# Fitting a minibinder to an ABM domain, swap by swap

A lysine reaches out from one of the target's strands, and acidic side chains on the starting binder gather around its positive tip. It belongs to an ABM domain-containing protein from Bacillaceae, at a site where strands and helices mix basic residues with nonpolar patches.

The target: MFVNQVIFEGAVDAQDKIINKVKHTMEELTDVAGLHSAECWNKDTKKSDTVAYAIVTKWDQKADFVAWISRESHVAEHRAMRKEKKDKDQAPVMTKTLLQYEEASFA

The starting minibinder, 77 residues long: QDFPFSEAEDPEEVLAAFYAELRRMGASTRTRARYYDALMALLERLQGKLSEEEIIARLAEEANRLLRRFRRRKAAQ

Every structure and binding outcome here is computed, and nothing has been measured. Each step makes one or more swaps in the binder and is compared with the baseline, the best design so far.

## Step 1: Glu12Ser + Asp37Met

Glu12, in helix 1, forms a salt bridge with target Lys96 and rests against Leu98. Asp37, in helix 2, pairs with target Lys62. The computed result is weaker binding, and the model cannot place the variant reliably. Removing negative charge opposite these lysines may contribute, but the swaps cannot be judged separately. Both are dropped.

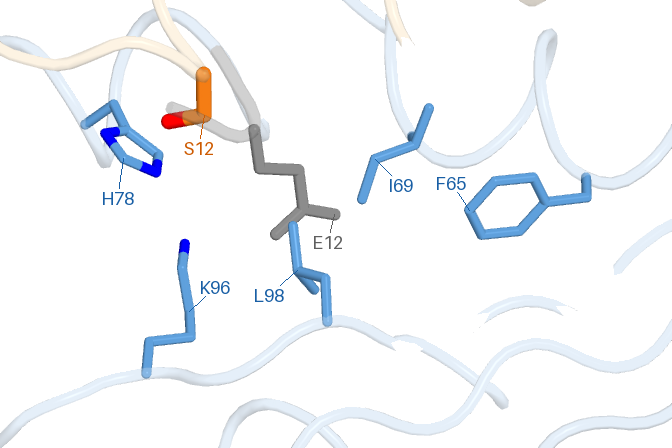
Glu12Ser near target Ile69, Lys96 and Leu98, with the old side chain gray, the new one orange and target residues blue. Dashes in these pictures mark polar contacts in a single prediction; the text follows the consensus of the predictions, so the two can differ.

## Step 2: Lys49Arg

Lys49 sits in a binder loop and makes no lasting contact with the target. According to the prediction, Lys49Arg makes the binder no better or worse at holding on. Arginine keeps the charge and finds no partner either, so the baseline stands.

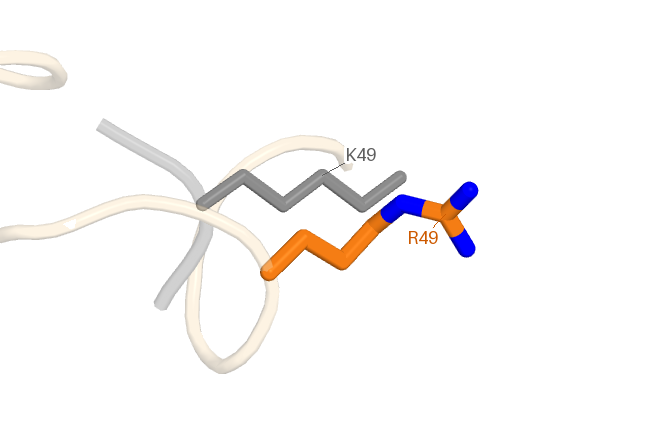
Lys49Arg, with no target residue near enough to draw.

## Step 3: Glu52Gln

Glu52, in helix 3, has no regular partner on the target. Glu52Gln is expected to improve binding greatly, and it joins the baseline.

The glutamine hydrogen-bonds to the backbone of target Met94 and Lys96 and lies against Thr95. Its amide can donate hydrogen bonds, which a charged glutamate cannot, and that probably suits the exposed backbone. Elsewhere, binder Glu9 and Glu13 gain salt bridges to target Lys85 and Arg82, respectively.

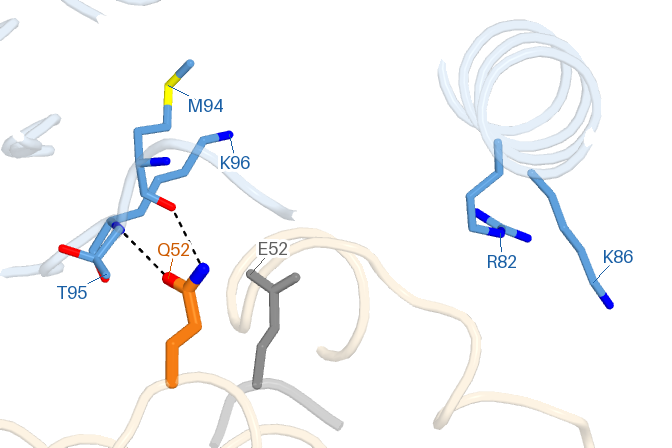
Glu52Gln beside target Met94, Thr95 and Lys96.

## Step 4: Glu44Thr

Glu44 lies in helix 2, without a consistent target contact. Computed binding is essentially unaltered. Threonine also stays out of the interface, which likely explains the result, and the swap is not kept.

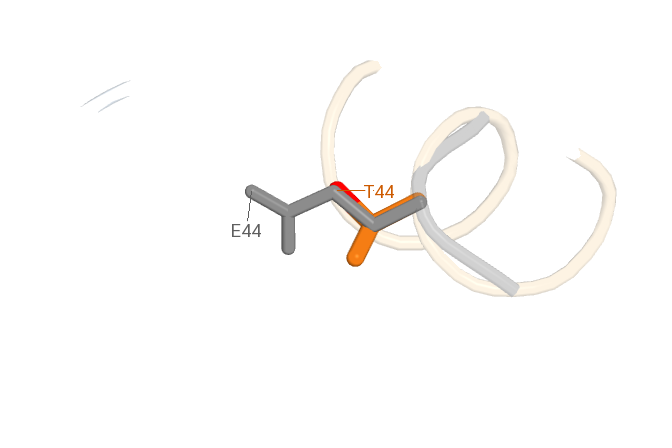
Glu44Thr, with no target residue in drawing range.

## Step 5: Met40His

Met40, in helix 2, lies across target Leu98 and Gln100. The prediction makes Met40His far worse at holding the target. Histidine reaches only Gln100, although binder Tyr36 picks up target Ile69. A flexible, nonpolar chain probably fits this strand surface better than a rigid, polar ring. Methionine stays.

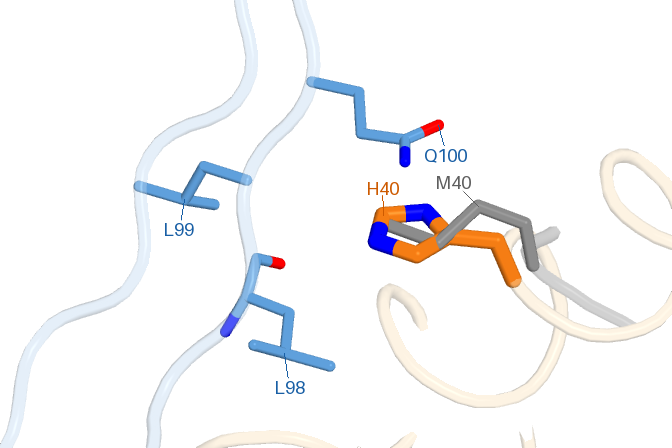
Met40His by target Leu98, Leu99 and Gln100.

## Step 6: Glu7Arg + Gln47Ile

Both positions are in binder loops. Glu7 leans on target Arg82 and hydrogen-bonds to it through its own backbone, while Gln47 touches target Thr97 and bonds to the backbone of Leu98. The pair is expected to weaken binding sharply and is discarded.

No dependable bound arrangement emerges. Arginine may repel Arg82, and isoleucine's side chain cannot hydrogen-bond, so either swap could be responsible.

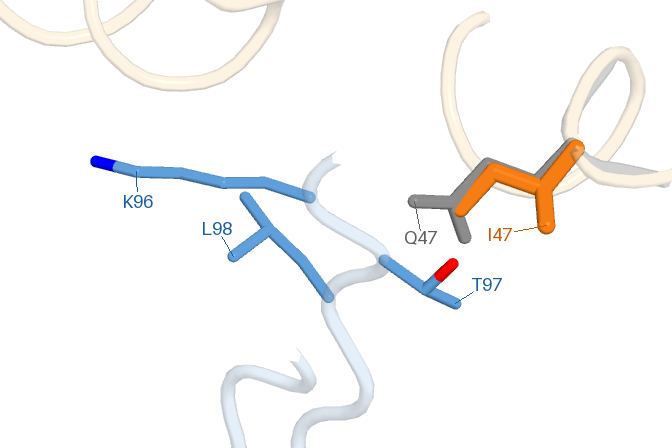
Gln47Ile laid onto the earlier design's pose, beside target Lys96, Thr97 and Leu98.

## Step 7: Asp10Thr + Glu13Asp

Loop residue Asp10 forms a salt bridge with target Lys96. Glu13, in helix 1, pairs with target Arg82 and touches His78. Computed binding is much weaker, with no trustworthy placement of the binder. One swap removes a charge and the other shortens a charge's reach, either of which might loosen the pairing. The baseline holds.

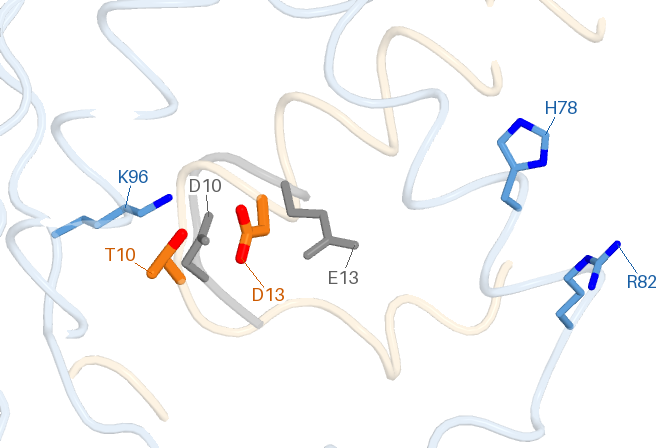
Asp10Thr + Glu13Asp with target His78, Arg82 and Lys96.

## Step 8: Glu12Leu + Ala16Asn

Glu12 meets target Lys96 and Leu98, and Ala16, a helical turn along, sits against target Ile69. According to the prediction, this pair leaves the binder much worse at holding the target. The modelled complex is too uncertain to read. Asparagine may be too large or polar beside Ile69, but leucine's share is unknown. Neither is kept.

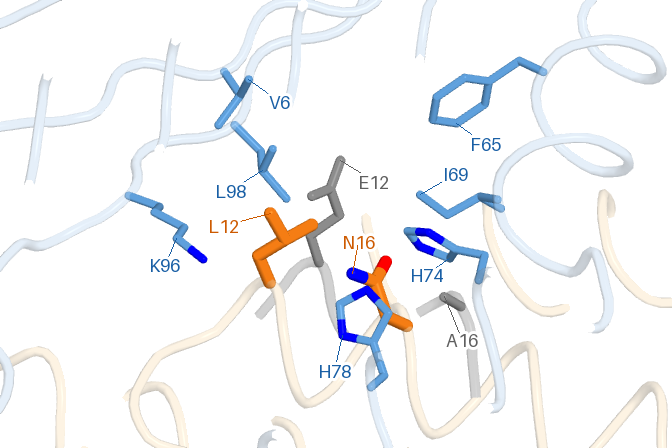
Glu12Leu + Ala16Asn among target residues including Ile69, Lys96 and Leu98.

## Step 9: Leu15Phe

Leu15, in helix 1, only grazes target Leu98. Leu15Phe is expected to weaken binding greatly. The ring does settle against Leu98, but binder Ala16 loses contact with target Ile69, suggesting that the added bulk props the helix away. Leucine remains.

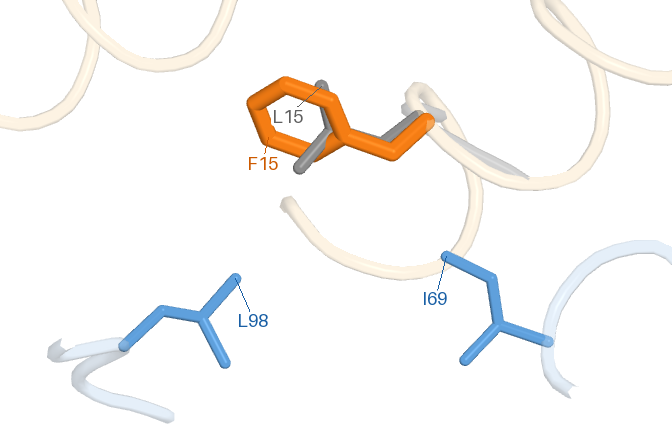
Leu15Phe near target Ile69 and Leu98.

## Step 10: Thr29Glu

Thr29, in helix 2, makes no persistent target contact. The computation gives tighter binding for Thr29Glu, which enters the baseline. Glutamate merely brushes target Ala63, so the contacts do not explain the gain.

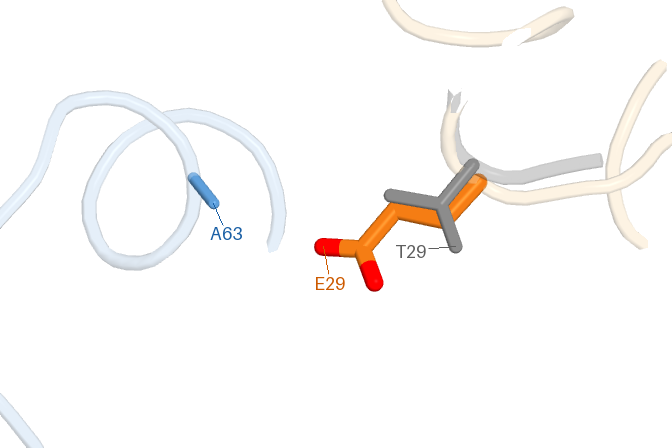
Thr29Glu beside target Ala63.

## Step 11: Gln47His

Gln47 rests on target Thr97 and hydrogen-bonds to the backbone of Leu98. With histidine here, the binder is predicted to hold the target far less well. The Thr97 contact survives, but the hydrogen bond disappears, probably because the ring cannot match the reach and geometry of the amide. Glutamine stays.

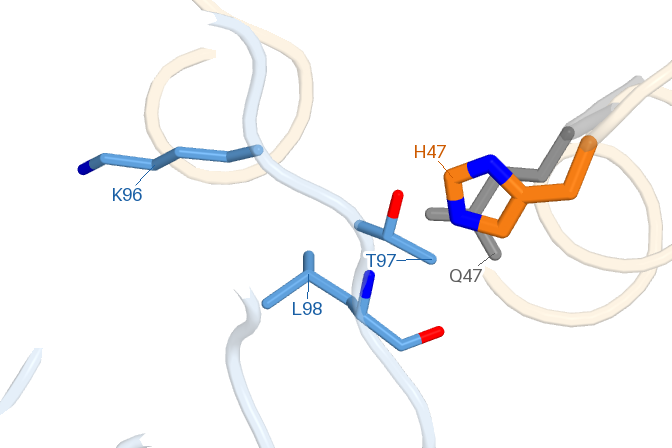
Gln47His alongside target Lys96, Thr97 and Leu98.

## Step 12: Ala16Gly + Ala33Leu

Ala16 touches target Ile69, while Ala33, in helix 2, has no stable partner. Together the swaps are expected to improve binding, and both are carried forward.

Leu33 nestles against target Lys62, Ala63 and Val66. Gly16 only skims target Ile69 and Ser70, and binder Glu12 now reaches Ile69. Leucine covering nonpolar surface is a plausible cause, though glycine may also help by making room.

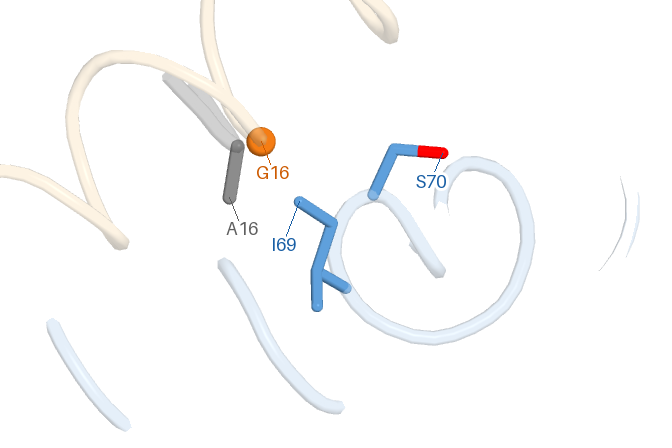
Ala16Gly next to target Ile69 and Ser70.

## Step 13: Glu13Asp

Glu13 still touches target His78 and pairs with Arg82. Computed binding is about the same, so the baseline is unchanged. Aspartate preserves those contacts and adds a hydrogen bond to His78. That points toward Asp10Thr, or the combination, as the trouble in step 7, although the baseline has since changed.

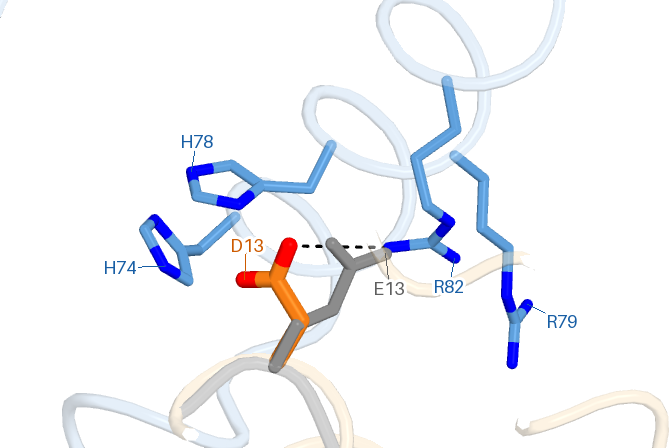
Glu13Asp with target His74, His78, Arg79 and Arg82.

## Step 14: Leu33Asp + Gln52Glu

Leu33 covers target Lys62, Ala63 and Val66, and Gln52 bonds to the target backbone at Met94 and Lys96. According to the prediction, the pair makes the binder far worse at holding on, and it is dropped.

Asp33 trades the nonpolar contacts for a salt bridge with Lys62, and Glu52 loses the backbone bonds. The binder shifts, its Tyr19 and Arg23 leaving target Ser70 and its Asp37 approaching the like charge of target Glu102. Undoing step 3 likely accounts for at least part of the loss.

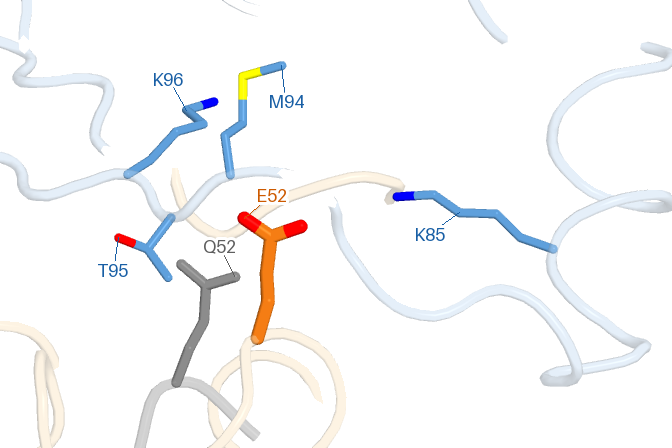
Gln52Glu near target Lys85, Met94, Thr95 and Lys96.

## Step 15: Asp37Thr

Asp37 forms a salt bridge with target Lys62. Asp37Thr is expected to leave binding much as it is, and is not adopted. Threonine hydrogen-bonds to the same lysine, and binder Met40 picks up target Leu98. A neutral polar partner seems to be enough here.

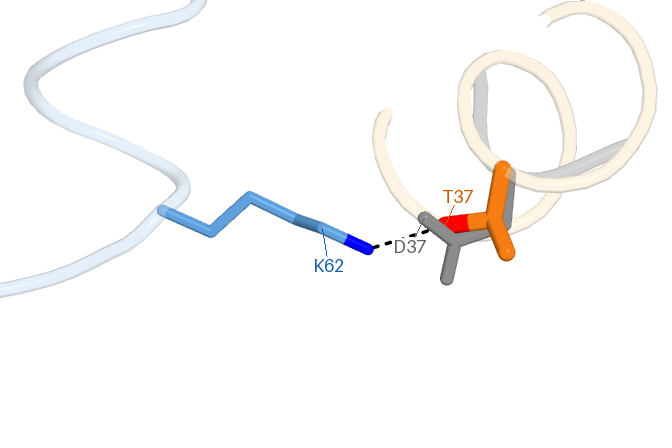
Asp37Thr beside target Lys62.

## Step 16: Glu9Met + Leu33Met

Loop residue Glu9 pairs with target Lys85, and Leu33 sits on target Lys62, Ala63 and Val66. Computed binding hardly changes, so the baseline stands.

Met33 covers the same patch, while Met9 finds no partner. Binder Glu7 also loses its bond to target Arg82, and binder Tyr36 its contact with Lys62. The Lys85 salt bridge looks dispensable, unless the swaps offset each other.

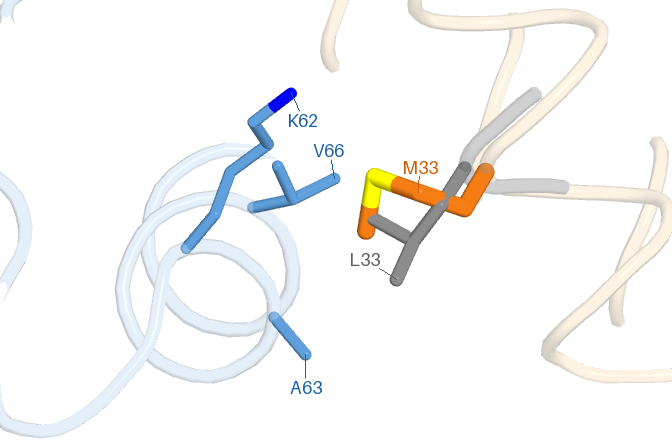
Leu33Met by target Lys62, Ala63 and Val66.

## Step 17: Glu12Ile

Glu12 pairs with target Lys96 and touches Ile69 and Leu98. The prediction has Glu12Ile holding the target about equally well, and it is not kept. Isoleucine fits against target Val6, Ile69, Lys96 and Leu98, while binder Glu7 loses its bond to target Arg82. Nonpolar contact probably makes up for the missing salt bridge.

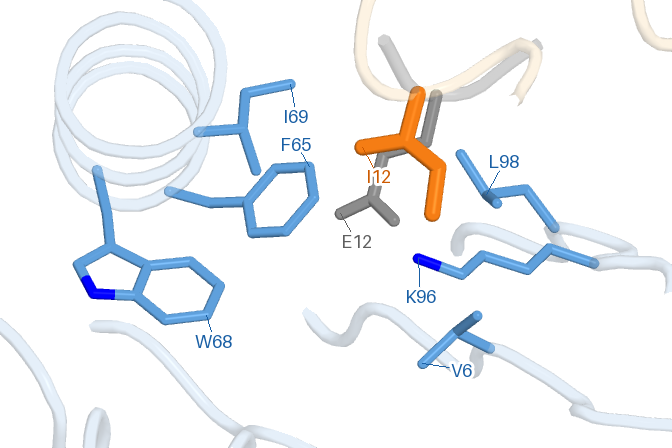
Glu12Ile among target Val6, Phe65, Trp68, Ile69, Lys96 and Leu98.

## Step 18: Ala20Asn + Arg23Leu

In helix 1, Ala20 just reaches target Ser70, while Arg23 hydrogen-bonds to that serine's side chain and backbone. The pair is expected to leave binding roughly as it is, and is set aside.

Leu23 lets go, but Asn20 bonds to the Ser70 backbone, possibly compensating. Binder Glu7's bond to target Arg82 and binder Tyr36's contact with target Lys62 also lapse.

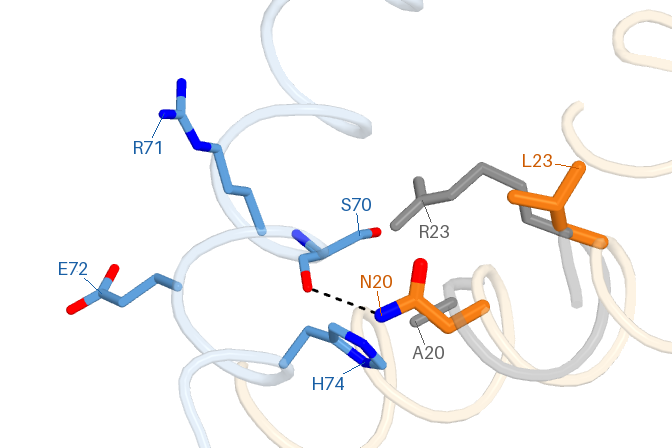
Ala20Asn + Arg23Leu near target Ser70, Arg71, Glu72 and His74.

## What this target wants from a binder

The best design carries Ala16Gly + Thr29Glu + Ala33Leu + Glu52Gln. It is predicted to bind far better than the start, with a confidently modelled interface.

Its sequence: QDFPFSEAEDPEEVLGAFYAELRRMGASERTRLRYYDALMALLERLQGKLSQEEIIARLAEEANRLLRRFRRRKAAQ

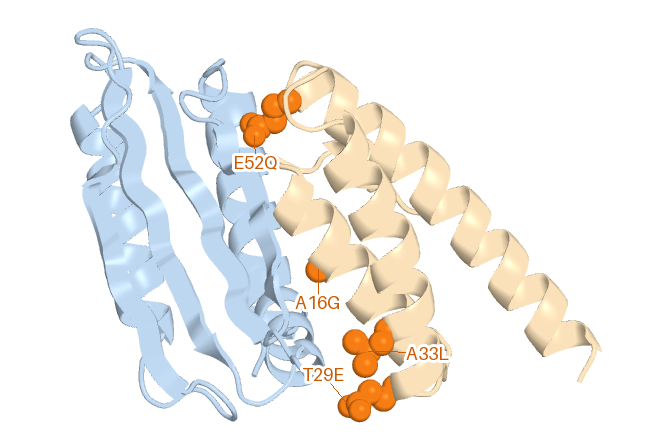
The whole final complex, with the target pale blue, the binder pale orange and side chains that differ from the start as orange spheres.

Above all, the predictions favor glutamine at binder positions 47 and 52, hydrogen-bonding to the target backbone between Met94 and Leu98. Histidine at 47 or glutamate at 52 carries a large computed cost.

Along helix 2, they favor methionine at 40 and leucine or methionine at 33, the latter position facing target Val66. Position 37 accepts aspartate or threonine opposite target Lys62, and glutamate at 29 helps for unclear reasons. Binder Tyr19, Tyr36 and Leu43 also line the interface but are untested.

Toward the target's basic residues, the predictions support an acid of either length at binder position 13 and, less certainly, aspartate at 10. Not every salt bridge appears necessary, since isoleucine serves as well as glutamate at 12.

Finally, the modelled interface seems to leave little room beside target Ile69 and Leu98. The predictions favor avoiding rings such as phenylalanine at binder position 15 and histidine at 40, and keeping 16 small, though that last point rests only on paired swaps.